Nanobody design against a bacterial anti-anti-sigma factor

The site on this bacterial anti-anti-sigma factor poses a problem of mixed chemistry. Its helices and loops put greasy leucines and isoleucines beside very small residues and charged ones, so a binder has to cover nonpolar surface while accommodating the polar groups around it. The binder here is a nanobody (VHH). All structures are models, and each gain, loss or tie in binding is computed rather than measured.

Target sequence: MPILTDLSDSGSALTIKIIGKFNFPMASDFRRAYTSSDQVAEYFLDLQNTEYLDSSALGMIIALWEYVERDKTRITIINANEEVTKILKSANFDQLLNMSNA

Starting nanobody: QVQLQESGGGLVQPGGSLRLSCAASGRSISRALLSWFRQAPGKEREFVAVALPGGGGTFYADSVQGRFTVSRDDAKNTVYLQMNSLKPEDTAVYYCAIMDDVTPNHIEVYWGQGTQVTVSA

Predicted complex (target, then binder):
């Protein structure tokens, strides 16, 4: 189940793309996606190709938030569908990170 | 039907301690993500603490790190927040939240009604 990373040309942003099922089997690969390189100013979590997610995915997002020293301005979820966006907002994850409409 | 009942709030002196409880009914919390938020007068609701299921660990906001401890008792279907070294800025209504999978790609989020914590001399 692939996780793809894309470092911006300036090196200031890392995009982590989740392809398929965002659930517990992905946890090691997800952590490695953001820990295997130098820290960057901004992290984008791209859910455009995410088939579904579960509560373990919420935990993985919290781990990334802890990694960026609990700085909301450094994490943005992009391309989340309406259902995922509603779940995240109802759980107040918009207090932990930024979100943009899909 | 999931119902959440917070308790344990009250008035306490600075430096004191309180233990909040959130008892769930209607569904087991054993696989759920359990969290605490708080809302002070005139402020937005803010994250306090979270306990992941399955031994996945606990995480805290900077403002409470080292002073608050979240824990879960899956047998009693209850999540706790132990609050030590309380400060006036901890004054808020505290809410528990449960985030539970219903089916793949369908997460239900349940909120309690809140319990007041007031820290004043």
């Amino acid at each position: 189940m692939p996780i793809l990373t894309d470092l911006s040309d300036s090196g200031s942003a890392l995009t982590i793309k989740i392809i398929g099922k965002f659930n517990f089997p992905m946890a090691s690969d997800f952590r490695r996606a953001y820990t295997s390189s130098d820290q960057v100013a901004e992290y984008f979590l791209d859910l455009q190709n995410t088939e579904y997610l579960d509560s373990s995915a919420l935990g993985m997002i919290i781990a990334l938030w802890e990694y960026v020293e609990r700085d909301k301005t450094r994490i943005t979820i992009i391309n989340a569908n309406e259902e995922v966006t509603k779940i995240l907002k109802s759980a107040n994850f918009d207090q932990l990170l930024n979100m943009s409409n899909a | 039907q999931v119902q959440l009942q917070e308790s344990g709030g009250g008035l306490v002196q600075p430096g004191g301690s309180l233990r909040l409880s959130c008892a769930a009914s209607g569904r087991s919390i054993s696989r759920a993500l359990l969290s605490w938020f708080r809302q002070a007068p005139g402020k937005e609701r803010e994250f306090v603490a979270v306990a992941l299921p399955g031994g996945g660990g606990t995480f805290y906001a900077d403002s409470v790190q080292g002073r608050f401890t979240v824990s879960r008792d899956d047998a009693k279907n209850t999540v706790y927040l132990q609050m030590n070294s309380l400060k006036p800025e901890d004054t808020a209504v505290y809410y528990c939240a449960i985030m539970d999978d219903v089916t793949p790609n369908h997460i239900e989020v349940y909120w309690g009604q809140g319990t007041q914590v007031t820290v004043s001399a």

Numbering runs sequentially along each chain and follows no antibody scheme. Target residues are labelled as such, and all others belong to the nanobody. Each round makes one or more swaps in the running best, initially the starting nanobody, and is compared with it.

Round 1 makes the swap L52F in CDR2, and predicted affinity falls. Leu52 lies against target Gly59, where the lack of a side chain lets the binder come close to the helix backbone. With Phe, the complex cannot be modelled reliably. A rigid ring may be too bulky for so close an approach. Leu52 stays.

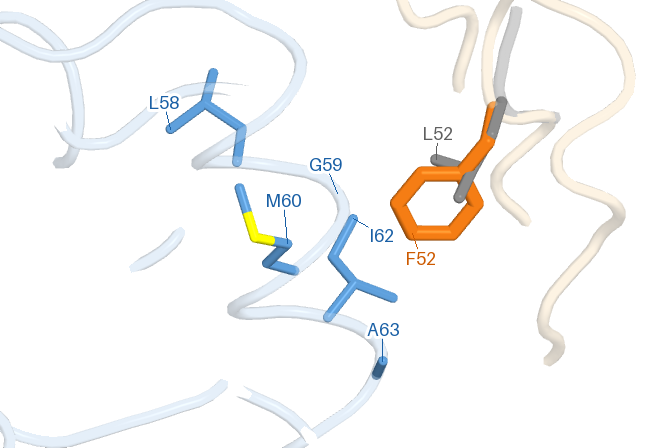
L52F, overlaid on the earlier pose near target Gly59 and Ile62, with the old side chain gray, the new one orange and target residues blue, as in all close-ups. Throughout, dashed lines are the polar contacts of just the one model drawn; only those that persist from model to model count as bonds in the text.

Round 2 tries L34A in CDR1, which is expected to enhance affinity. Neither Leu nor Ala makes steady contact with the target, but neighboring Leu33 now reaches target Ser55 as well as target Leu58. The smaller side chain may let CDR1 settle differently, an indirect effect. This variant becomes the running best.

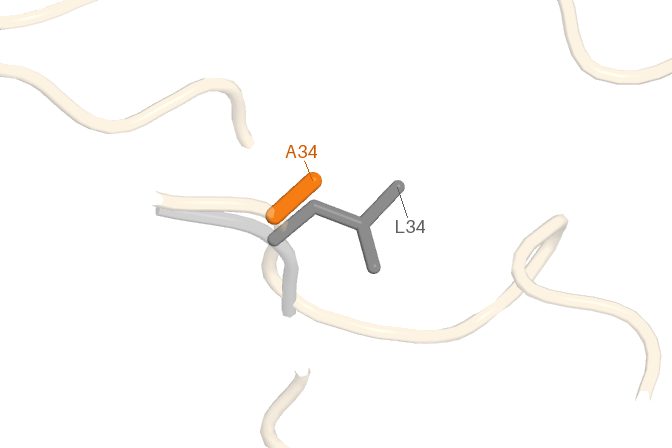
L34A, with no target residue near enough to draw.

In round 3, N105G in CDR3 gives a design predicted to bind more tightly. Asn105 rests against target Tyr52, whereas Gly only grazes target Tyr52, Leu53 and Ile87. Reduced contact does not account for the gain, though glycine's backbone freedom could help the loop fit. Gly105 is carried forward.

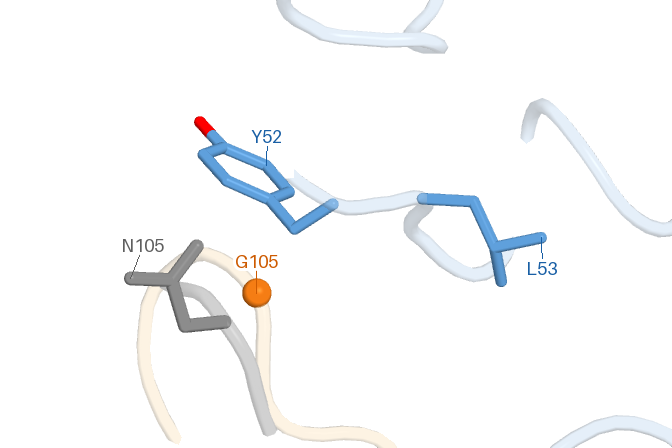
N105G beside target Tyr52 and Leu53.

With D101Q in round 4, predicted affinity falls sharply. Asp101 in CDR3 hydrogen-bonds to both the side chain and the backbone of target Ser55, despite sitting near the like charge of target Asp54. Gln removes that charge, yet yields no dependable model of the complex. The short carboxylate's hydrogen bonds probably outweigh the repulsion, and the longer amide may be unable to reproduce them. Asp101 is retained.

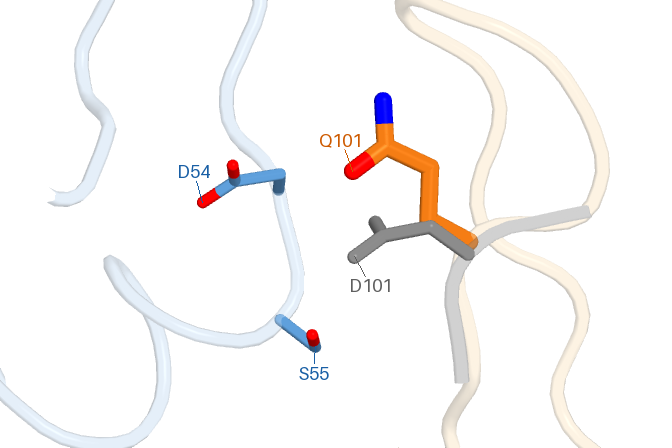
D101Q next to target Asp54 and Ser55.

Round 5 tests L33S in CDR1 and is expected to reduce affinity greatly. Leu33 covers target Ser55 and Leu58, while the Ser variant finds no convincing placement. A small polar side chain would likely leave target Leu58 without its hydrophobic partner. The swap is dropped.

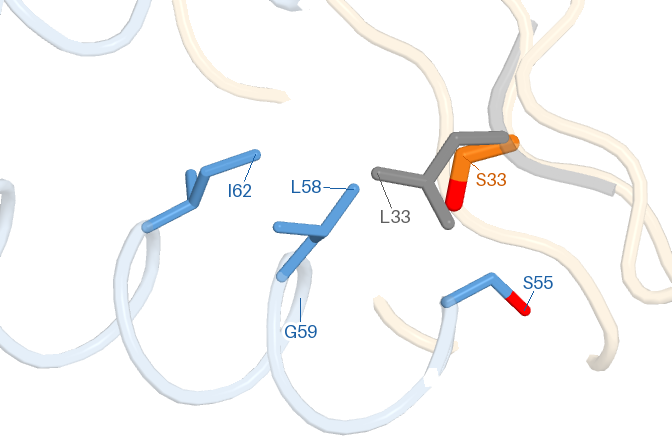
L33S, overlaid on the earlier pose, with target Ser55, Leu58, Gly59 and Ile62.

Round 6 returns to L52F, now alongside Ala34 and Gly105, and the variant is predicted to bind far more weakly. Leu52 still meets target Gly59, and Phe again leaves the docking uncertain. The intervening changes have apparently made no room for a ring, so Leu52 remains.

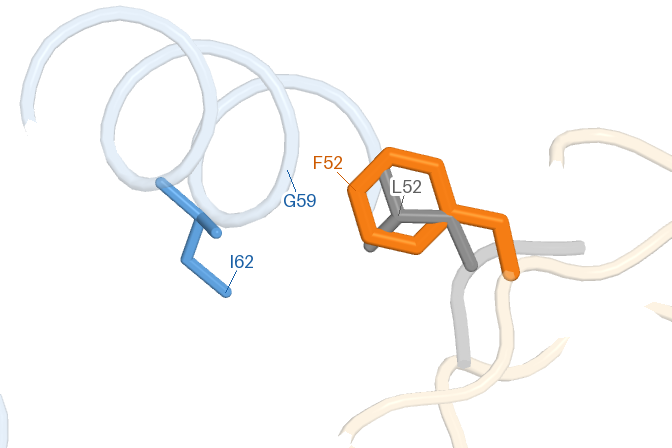
L52F facing target Gly59 and Ile62.

Round 7 introduces F59V in CDR2, and predicted affinity drops steeply. Phe59 spans target Ile62, Ala63 and Glu66, and Val keeps the outer residues but misses target Ala63. Elsewhere, Leu52 leaves target Gly59, and the backbone hydrogen bonds from framework Arg45 and Phe47 to target Gln95 disappear. New hydrogen bonds, from the Tyr60 backbone to target Arg70 and from Trp111 to the backbone of target Ser90, do not compensate. The broad ring seems to help seat the whole nanobody, and it is kept.

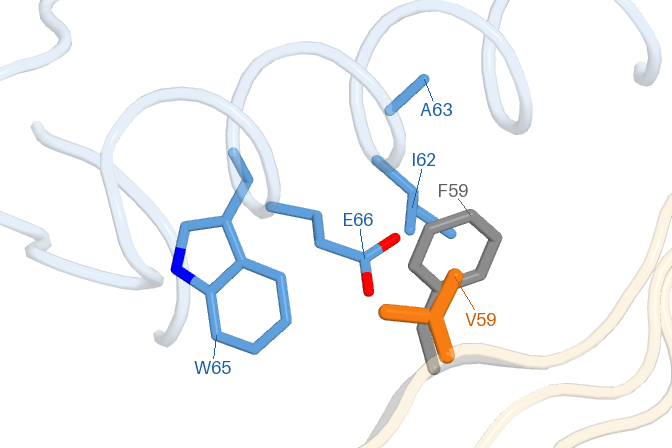
F59V among target Ile62, Ala63, Trp65 and Glu66.

The swap in round 8 is L33F, which is expected to reduce affinity substantially. Leu's contacts with target Ser55 and Leu58 give way to a complex that cannot be placed with confidence. Since Phe is also hydrophobic, this position appears to select for size and shape too. Leu33 stays.

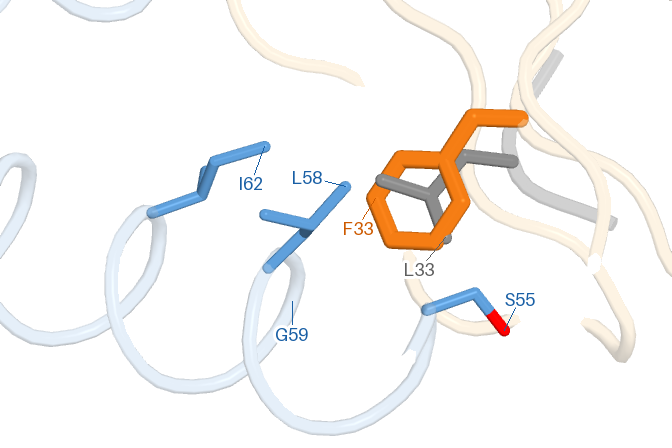
L33F with target Ser55, Leu58, Gly59 and Ile62.

Round 9 combines D101Y/I107V in CDR3, and the result is predicted to bind much more weakly. In the running best, Asp101 bonds to target Ser55 and Ile107 nestles among target Leu53, Asp54, Leu58 and Ile87. The variant has no reliable binding mode. Loss of the carboxylate is a plausible cause, given round 4, but this round cannot separate the swaps. Neither is adopted.

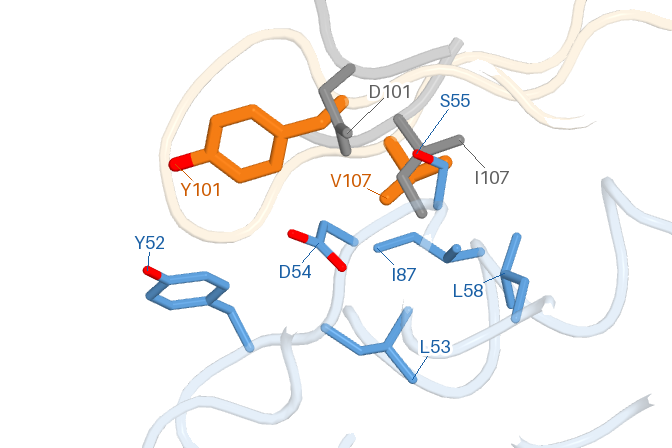
D101Y/I107V near target Tyr52, Leu53, Asp54, Ser55, Leu58 and Ile87.

Round 10 pairs M99L/I107V in CDR3, and predicted affinity rises. Leu99 touches target Ala91, as Met does just before the swap. Val107 gives up target Leu53 but keeps target Asp54, Leu58 and Ile87. Compact, less flexible aliphatic side chains may fit this patch more economically, though neither swap can be credited alone. Both enter the running best. Val107 is evidently acceptable here, which points further toward D101Y as the trouble in round 9.

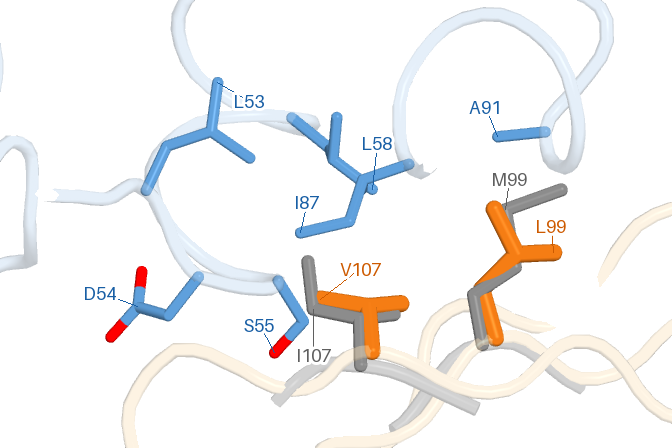
M99L/I107V with target Leu53, Asp54, Ser55, Leu58, Ile87 and Ala91.

For round 11, R31Y/F59D changes CDR1 and CDR2 together and is expected to reduce affinity severely. Arg31 only brushes target Ser55, while Phe59 lies across target Ile62, Ala63 and Glu66. No trustworthy complex emerges for the variant. Asp59 would replace a nonpolar ring with a negative charge near target Glu66, making it the likelier culprit, although the swaps are not separated here. Both are discarded.

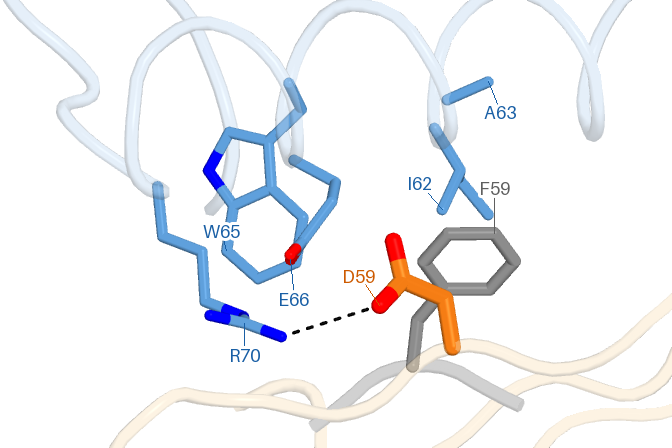
The F59D swap beside target Ile62, Ala63, Trp65, Glu66 and Arg70.

Round 12 makes T103A in CDR3, and the design is predicted to bind more tightly. Neither Thr nor Ala has a lasting contact with the target, so contacts do not explain the gain. A change in the loop's preferred shape is one possibility. Ala103 joins the running best.

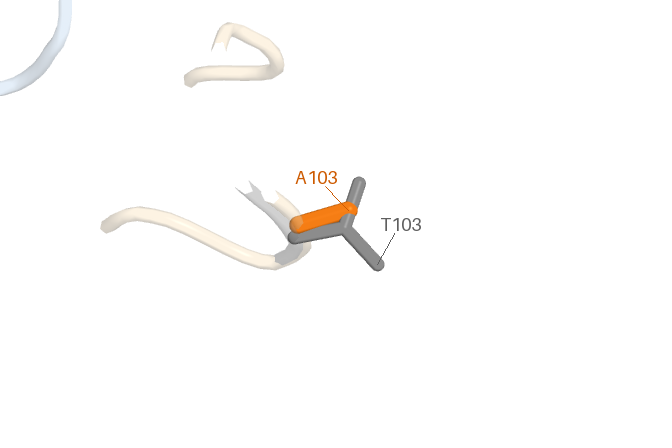
T103A, with no target residue within drawing range.

In round 13, L52I/L99F sends predicted affinity far down. Ile52 meets target Gly59 just as Leu does. Phe99 keeps target Ala91 and adds target Leu58, but Val109 loses its own contact with target Ala91. The ring may crowd this part of CDR3, though Ile52 could also contribute. The running best is unchanged.

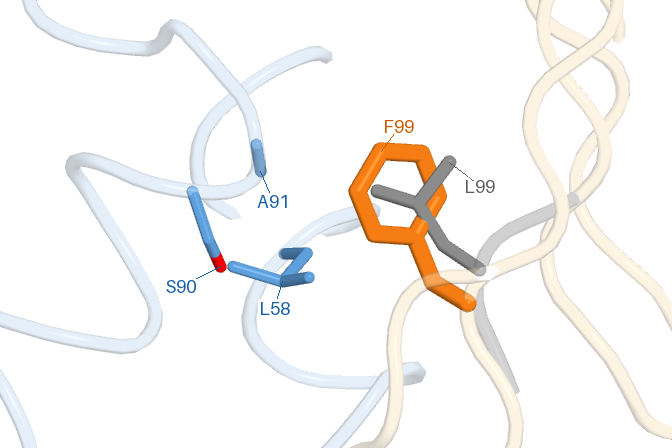
The L99F swap near target Leu58, Ser90 and Ala91.

Round 14 tries L33R, and the variant is predicted to bind far more weakly. Where Leu sits against target Ser55 and Leu58, Arg produces no credible bound arrangement. A long, charged side chain is probably costly to bury on this largely nonpolar surface. Leu33 is retained.

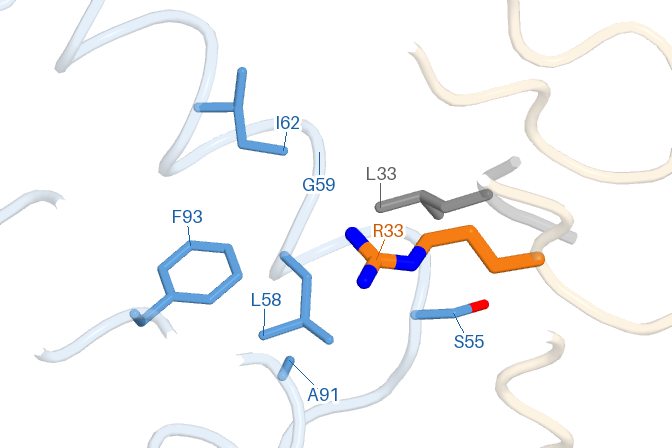
L33R amid target Ser55, Leu58, Gly59, Ile62, Ala91 and Phe93.

Round 15 tests F59R, which is expected to reduce affinity by a wide margin. Arg holds on to target Ile62 and forms a salt bridge with target Glu66, but loses Phe's contact with target Ala63. Trp111 gains a hydrogen bond to the backbone of target Ser90 and a contact with target Asn92, while the backbone bonds from Arg45 and Phe47 to target Gln95 vanish, as they do with Val59. An exposed charge pair seems a poor substitute for the ring's flat packing. Phe59 stays.

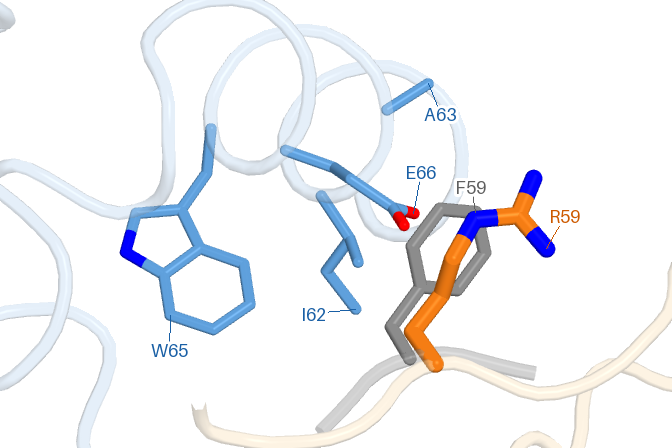
F59R alongside target Ile62, Ala63, Trp65 and Glu66.

Round 16 repeats L33F on the updated running best, and predicted affinity falls heavily. This time the model shows where the ring goes: it keeps target Leu58, leaves target Ser55 and reaches target Ile62 and Phe93. Meanwhile Val109 loses target Ala91. The extra bulk may buy local contact at the expense of the fit nearby. The swap is set aside.

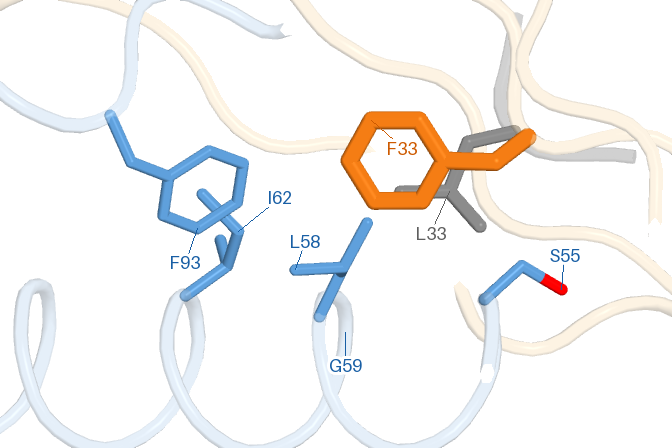
L33F among target Ser55, Leu58, Gly59, Ile62 and Phe93.

Round 17 makes L99F by itself, giving a design predicted to bind much more weakly. As in round 13, Phe touches target Leu58 in addition to target Ala91, and Val109 loses contact with target Ala91, consistent with crowding. This swap is enough to produce a large loss, so the effect of L52I remains unknown. Leu99 is kept.

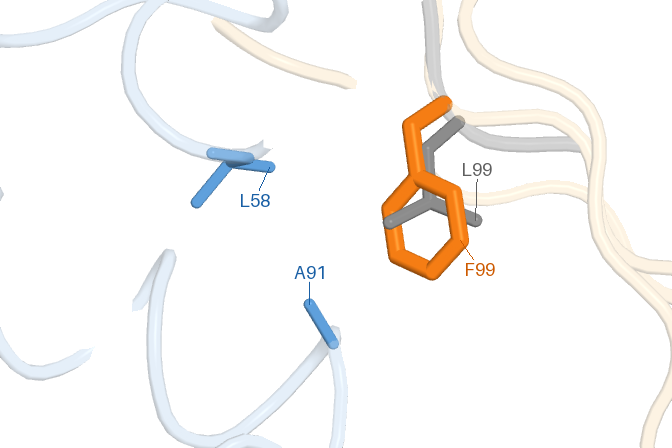
L99F with target Leu58 and Ala91.

Round 18 makes R31Y by itself, and predicted affinity is essentially unchanged. Tyr, like Arg, only skims target Ser55, so this peripheral position seems to accept either. That supports F59D as the main cause of the loss in round 11. The running best keeps Arg31.

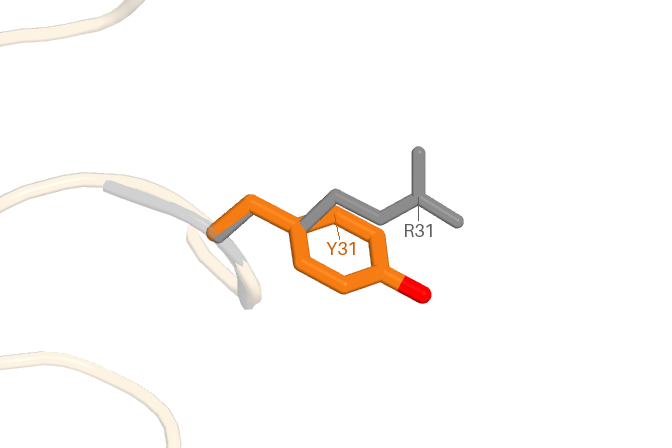
R31Y, with no target residue close enough to show.

The overall best is the round 12 design, which carries L34A/M99L/T103A/N105G/I107V. It is predicted to bind far more tightly than the starting nanobody, and its interface is modelled with confidence.

Final nanobody: QVQLQESGGGLVQPGGSLRLSCAASGRSISRALASWFRQAPGKEREFVAVALPGGGGTFYADSVQGRFTVSRDDAKNTVYLQMNSLKPEDTAVYYCAILDDVAPGHVEVYWGQGTQVTVSA

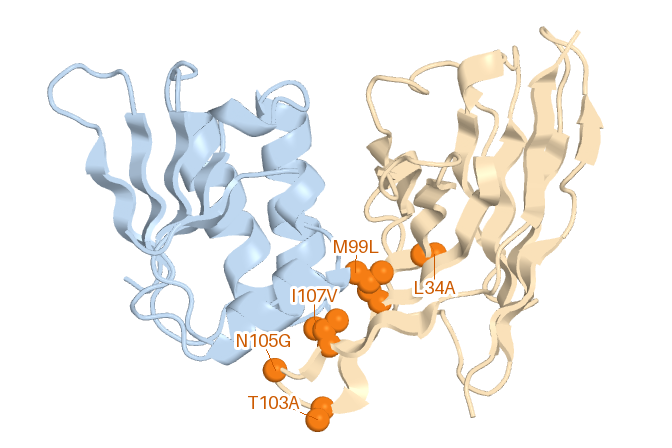
The whole final complex, with the target pale blue, the nanobody pale orange and side chains that differ from the start as orange spheres.

Against this target, the predictions favor a closely fitted, largely hydrophobic face with a few precise polar contacts. Leu33 suits target Ser55 and Leu58, Leu52 suits target Gly59, and the ring of Phe59 covers target Ile62, Ala63 and Glu66. In CDR3, they favor Asp101 for its hydrogen bonds to target Ser55, and modest aliphatic side chains: Leu99 at target Ala91, Val107 at target Asp54 and Ile87, and Val109 at target Ser90 and Ala91. Small residues are preferred at 34, 103 and 105, which have little or no direct contact.

Other modelled contacts, at positions never varied, complete the interface. Phe37 meets target Asn92, Phe47 meets target Trp65 and Leu96, and Val50 meets target Ile62. Asp62 forms a salt bridge with target Arg70, and the backbones of Arg45 and Phe47 bond to target Gln95.

The predictions argue against Phe at 33, 52 or 99, small polar or charged residues at 33, and trading the ring at 59 for a smaller or charged side chain. They also argue against giving up Asp101 merely to relieve its nearby like charge, or accepting a new contact that disturbs the fit elsewhere.